Client: One glutamate on a helix of my target sits ringed by antibody side chains, most of them basic. The target is the protein-export protein SecB from Hyphomonas neptunium, and the binder is an antibody Fv.

Target sequence: MTDTSAAGNPTPGQQPANPPSLRVLGQYVKDLSFENPGHPPVQTQPNIDLGIDVGASPHADGNGLFEVSLKLSAKASAGDTVLFISELDYAGLFQLQNVPEGQVEAMLLIECPRLLFPFARRIIAEITREGGFPPLLIDPVDFVALYQSQYRRAAERAQNGNGGAS

Starting design: VH: QVQLQQSGPRLVRPSQTLSLTCAISGDSVNHIFVSWSWIRQSPSRGLEWLGRTKFRYGWSNDYAVSVKSRITVNPDTSRNQFTLQLNSVTPEDTALYYCARLRHSLGTFFIWGQGTLVTVSS VL: QSALTQPASVSGSPGQSITISCTGTSSNIGGFNYVSWYQQHPDKAPKVLLYEDSERPSGVSSRFSGSKSGNTASLTISGLQAEDQADYHCSSATSDGKYVFGGGTKLTVL

Consultant: That is SecB Glu101. I'll mark antibody residues HC or LC for heavy or light chain, numbered sequentially along each chain; unmarked residues belong to SecB. Every structure and binding outcome here is a computer prediction, not a measurement.

Client: Take LC Ser58→Arg, in CDR-L2, where the serine's backbone hydrogen-bonds to Glu156. Characterise the predicted binding outcome.

Consultant: Essentially unchanged binding. The pose shifts, and the backbone now bonds to both Glu156 and Asn160, but the new positive charge lies near Arg153, so gain and cost may cancel. The starting design remains the template, meaning the best so far, on which each candidate is built.

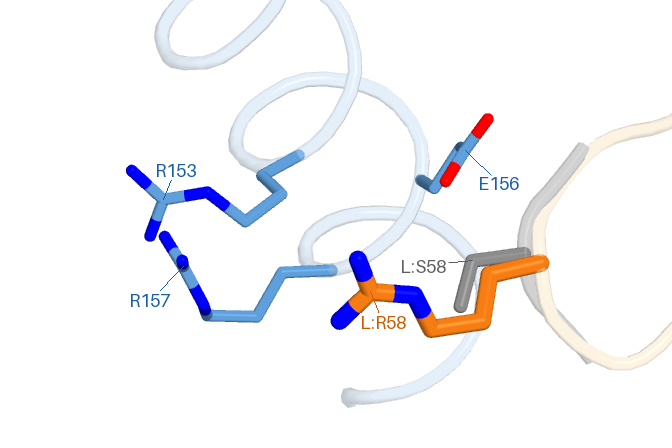
LC Ser58→Arg beside Arg153, Glu156 and Arg157, with the old side chain gray, the new one orange and SecB residues blue. Each close-up shows one of several predicted models, with close polar atoms joined by dashes; the description keeps to bonds found in a majority of the models.

Client: HC Phe33, in CDR-H1, rests against Val104, Glu105, Leu108 and Leu109. How would you describe the impact of HC Phe33→Ile on predicted binding?

Consultant: Strongly negative, most likely. The candidate has no reliable docked arrangement. Isoleucine is hydrophobic, but its shorter, branched side chain probably cannot cover this helical patch as the ring does.

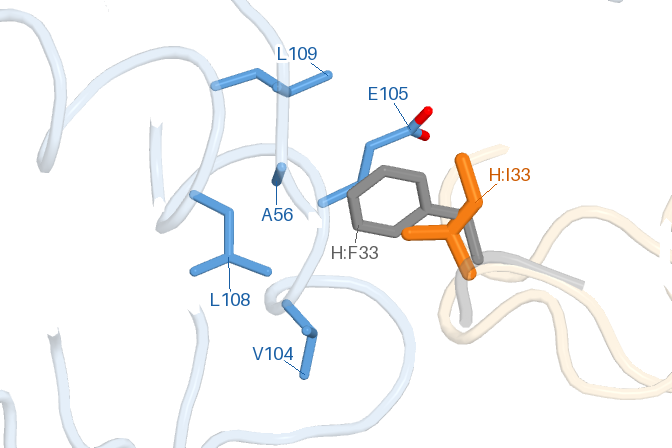
HC Phe33→Ile overlaid on the template's pose, with Val104, Glu105, Leu108 and Leu109.

Client: At that same patch, is binding diminished in the HC Phe33→Arg variant?

Consultant: Yes, predicted binding is greatly diminished, and the antibody cannot be placed with confidence. Arginine could in principle pair with Glu105, but it would bring a charge in among valine and leucines, which is probably costly.

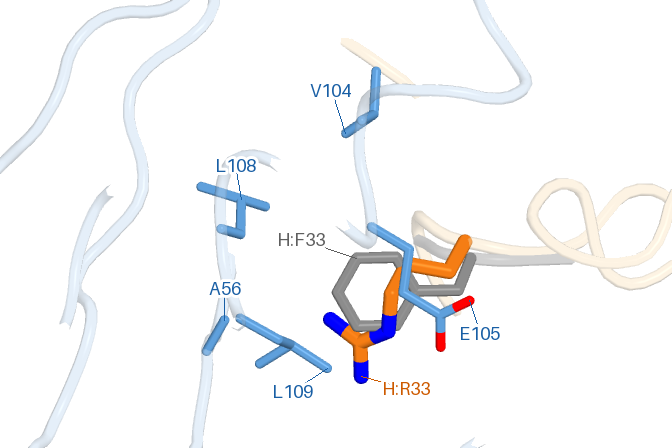
HC Phe33→Arg overlaid on the template's pose, with Val104, Glu105, Leu108 and Leu109.

Client: Characterise the outcome of HC Phe33→Leu, which offers those residues a different nonpolar shape.

Consultant: Severely impaired binding is predicted, again without a trustworthy pose. Since leucine and isoleucine both fall short, I infer that the ring's size and flatness matter beyond hydrophobicity. The template keeps phenylalanine.

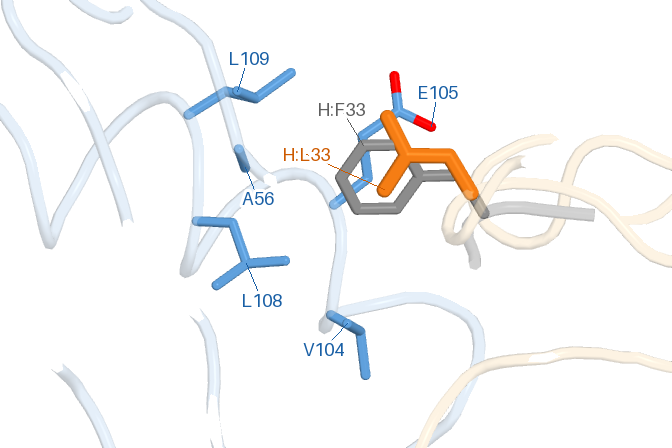
HC Phe33→Leu among Ala56, Val104, Glu105, Leu108 and Leu109.

Client: HC Arg103, in CDR-H3, forms a salt bridge with Glu105, touches Ala155 and hydrogen-bonds to the Ser166 backbone. What is the expected impact of HC Arg103→Tyr?

Consultant: Negative, most likely. No dependable pose emerges. Tyrosine retains bulk but has no charge to offer Glu105, which may account for the loss.

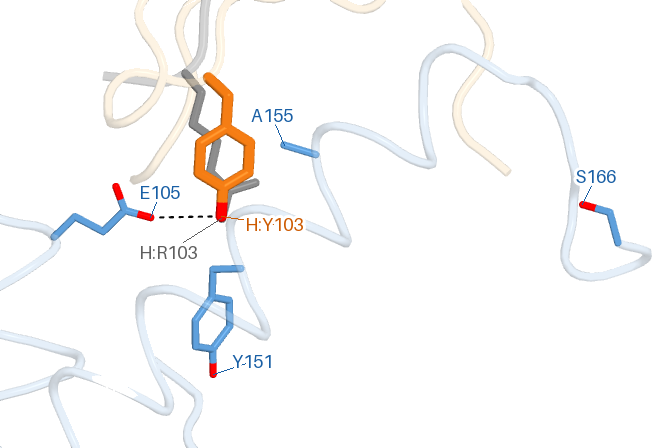
HC Arg103→Tyr with Glu105, Tyr151, Ala155 and Ser166.

Client: LC Glu52, in CDR-L2, makes a salt bridge with Arg152. Is binding diminished with LC Glu52→Asp?

Consultant: No, it is predicted to be about the same. The shorter aspartate holds no lasting contact, and as the pose shifts, HC Gln1 leaves Gly161 and HC Arg52 loses its bridge to Glu101. Those losses cost surprisingly little, suggesting the Arg152 pairing is dispensable. The template stands.

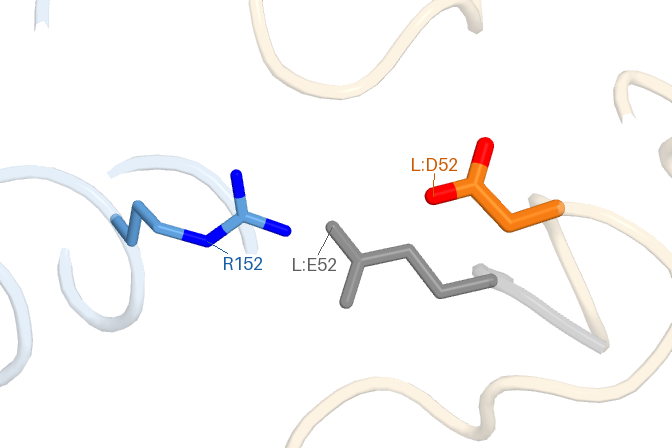
LC Glu52→Asp next to Arg152.

Client: LC Gly97, in CDR-L3, has no persistent contact with SecB. Characterise the outcome of LC Gly97→Asn.

Consultant: Improved binding, as modelled, and this candidate becomes the template. Asparagine makes no persistent contact either, so the contacts don't explain the gain. Replacing a flexible glycine might steady the loop, but that is conjecture.

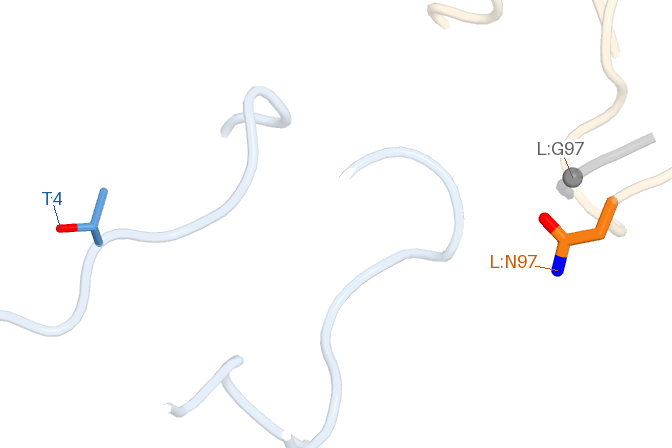
LC Gly97→Asn with SecB Thr4.

Client: LC Arg56, in CDR-L2, only grazes Glu156. How would you describe the predicted impact of LC Arg56→Lys?

Consultant: Negligible, most likely, so the swap is not kept. The pose moves, and lysine has no regular contact with SecB. Exchanging one positive residue for another at the fringe probably puts little at stake.

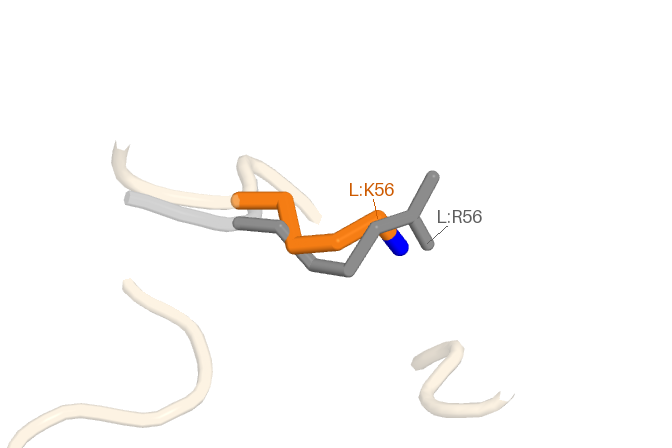
LC Arg56→Lys, with no SecB residue near enough to draw.

Client: On the other chain, HC Arg56 in CDR-H2 lies against Phe66 and Val104 in this template. Is binding diminished with HC Arg56→Lys?

Consultant: No, computed binding stays roughly level. Lysine still touches Val104, and trades the Phe66 contact for a hydrogen bond to the Val99 backbone. That looks like an even exchange, and the template is unchanged.

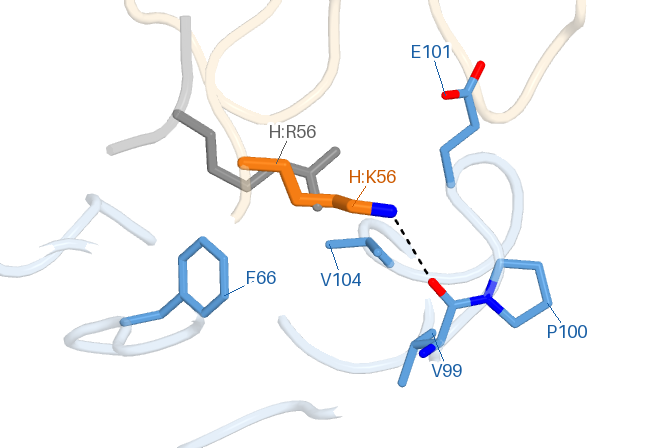
HC Arg56→Lys with Phe66, Val99, Glu101 and Val104.

Client: LC Pro57, in CDR-L2, sits against Glu156. Characterise the outcome of LC Pro57→Lys.

Consultant: Heavily impaired binding is expected, with no convincing placement on SecB. Lysine near a glutamate sounds attractive, but proline also restrains the backbone. It may hold the loop so that neighbouring LC Ser58 can bond to Glu156.

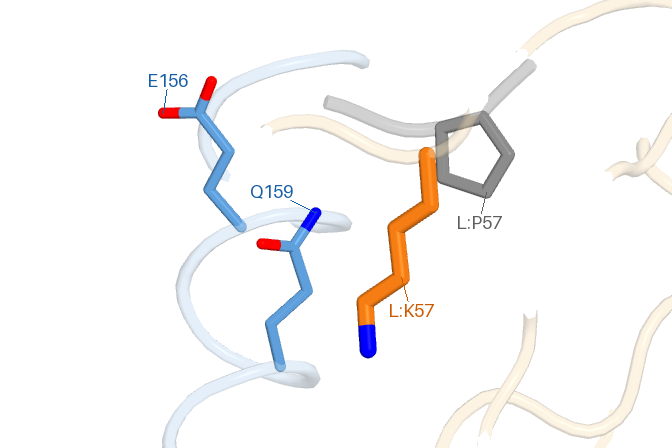
LC Pro57→Lys beside Glu156 and Gln159.

Client: HC Arg103 still pairs with Glu105 in this template. How would you describe the modelled impact of HC Arg103→Lys?

Consultant: Negative, most likely. Lysine preserves the salt bridge, but HC Ser105 loses a hydrogen bond to Tyr147. Charge alone seems insufficient; arginine's broad, flat tip may help position the surrounding loop.

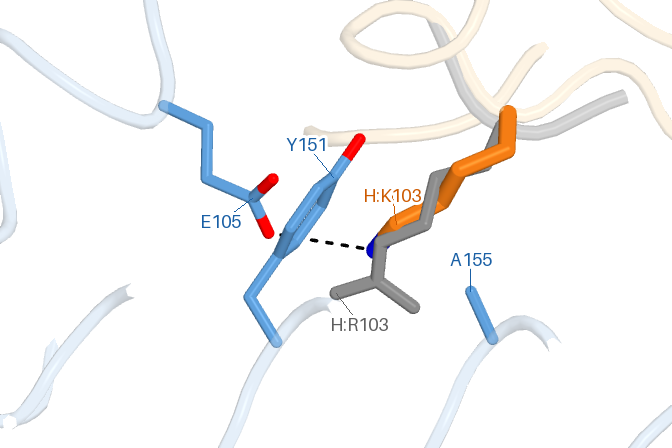
HC Arg103→Lys with Glu105, Tyr151 and Ala155.

Client: HC Ile32, in CDR-H1, nestles against Pro58 and Phe66 on SecB's strands. Is binding diminished with HC Ile32→Glu?

Consultant: Yes, sharply diminished in the prediction, and the pose becomes uncertain. A carboxylate pressed onto those nonpolar rings would presumably give up water without gaining a charged partner.

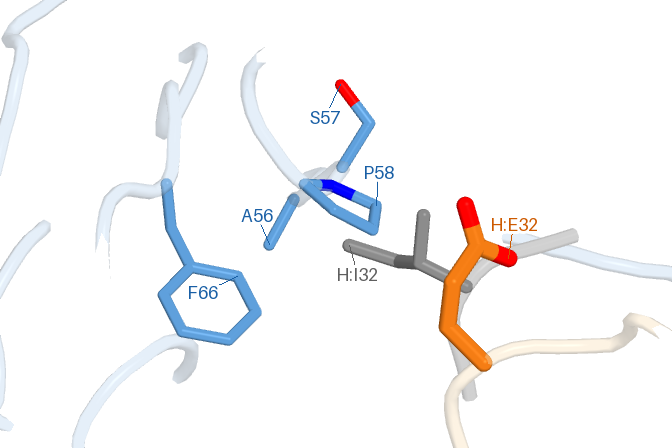
HC Ile32→Glu with Ala56, Ser57, Pro58 and Phe66.

Client: HC His104, in CDR-H3, leans on Glu101. Characterise the outcome of HC His104→Leu.

Consultant: Improved binding is predicted, and the swap joins LC Asn97 in the template. Leucine leans on Glu101 too, so no new partner explains it. Glutamate has a nonpolar stem below its charged tip, and leucine may fit that better.

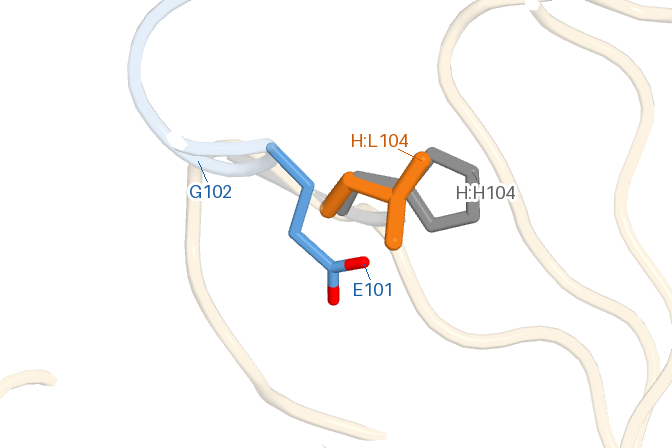
HC His104→Leu beside Glu101 and Gly102.

Client: With that leucine now against Glu101, what is the expected impact of HC Leu104→Asn?

Consultant: Strongly negative, most likely. Asparagine still touches Glu101, but the pose shifts. HC Tyr57 moves from Phe66 to Leu96 and LC Pro46 gains a backbone hydrogen bond to Asn162, while LC Lys47 and LC Tyr51 lose their packing against Gln159 and Glu156 respectively. Asparagine is close to leucine in shape, so its polarity is the likelier problem. Leucine stays.

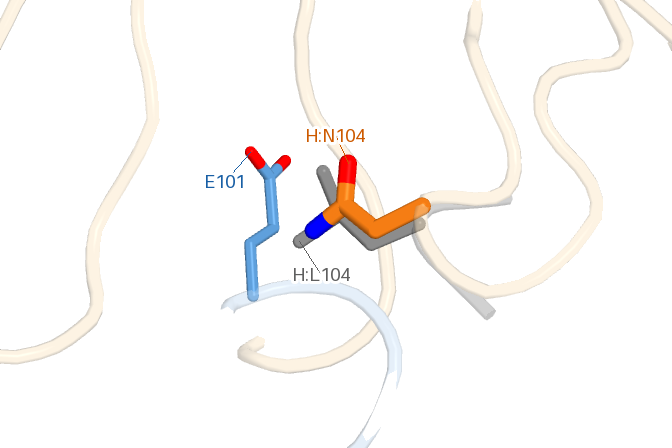
HC Leu104→Asn beside Glu101.

Client: HC Lys54, in CDR-H2, forms a salt bridge with Glu101. Is binding diminished with HC Lys54→Glu?

Consultant: Yes, modelled binding is far weaker, with no credible pose. Reversing the charge probably turns attraction to Glu101 into repulsion.

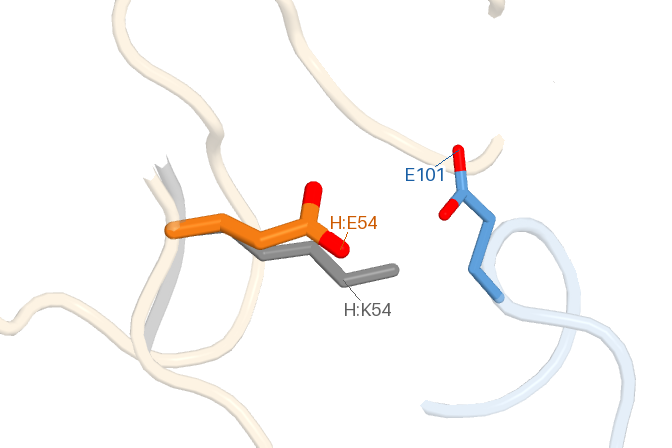
HC Lys54→Glu overlaid on the template's pose, next to Glu101.

Client: HC Arg103 currently bridges to Glu105 and touches Ala155. Characterise the outcome of HC Arg103→Gly.

Consultant: Greatly impaired binding, by prediction, and no settled placement. Glycine removes both charge and bulk, and may loosen the loop. Tyrosine and lysine each keep part of what arginine offers, which could explain their smaller losses.

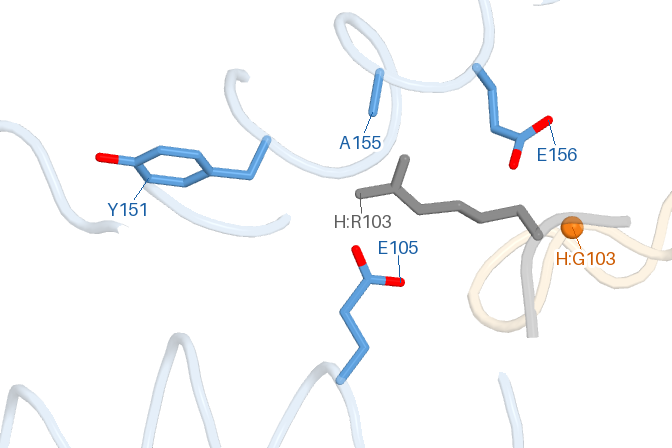
HC Arg103→Gly with Glu105, Tyr151, Ala155 and Glu156.

Client: In the present template, HC Arg56 hydrogen-bonds to the Glu101 backbone and touches Val104. How would you describe the predicted impact of HC Arg56→Gln?

Consultant: Positive, most likely, making this the new template. Glutamine keeps those contacts and also lies against Glu101. The pose adjusts: HC Ile32 reaches Ser57, HC Lys54 adds packing with Glu101, and HC Tyr57 exchanges Phe66 for Leu96. With lysine level and glutamine ahead, the position seems to need a hydrogen-bonding side chain that fits, rather than a positive charge.

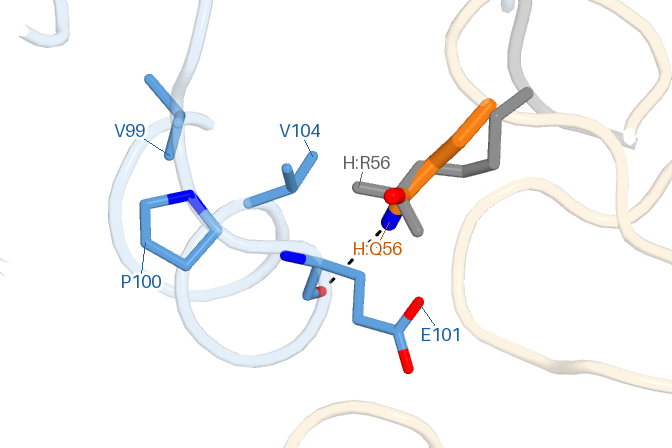
HC Arg56→Gln with Val99, Pro100, Glu101 and Val104.

Client: Which candidate ranks highest overall?

Consultant: The one carrying LC Gly97→Asn + HC His104→Leu + HC Arg56→Gln. It is predicted to bind far better than the starting design, with a confidently modelled interface.

Its sequence: VH: QVQLQQSGPRLVRPSQTLSLTCAISGDSVNHIFVSWSWIRQSPSRGLEWLGRTKFQYGWSNDYAVSVKSRITVNPDTSRNQFTLQLNSVTPEDTALYYCARLRLSLGTFFIWGQGTLVTVSS VL: QSALTQPASVSGSPGQSITISCTGTSSNIGGFNYVSWYQQHPDKAPKVLLYEDSERPSGVSSRFSGSKSGNTASLTISGLQAEDQADYHCSSATSDNKYVFGGGTKLTVL

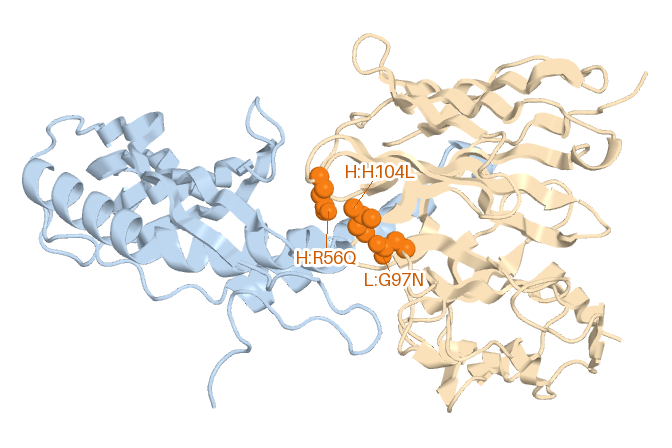
The whole final complex, with SecB pale blue, the antibody pale orange and the side chains that differ from the start as orange spheres.

Client: So what does this target want from a binder?

Consultant: The predictions favor nonpolar cover for its nonpolar patches: phenylalanine at HC 33 against Val104, Leu108 and Leu109, and isoleucine at HC 32 against Pro58 and Phe66. They favor positive partners for the nearby glutamates, with lysine at HC 54 for Glu101 and specifically arginine at HC 103 for Glu105. Yet not every neighbour of Glu101 should be basic: leucine at HC 104 and glutamine at HC 56 rank best among those tried.

On the light chain, they favor proline at LC 57 beside Glu156 and, for unclear reasons, asparagine at LC 97, while LC 52, 56 and 58 tolerate the swaps tried. They argue against giving up the HC Phe33 ring, shrinking HC Arg103, putting acids at HC 32 or 54, and placing asparagine at HC 104 or lysine at LC 57.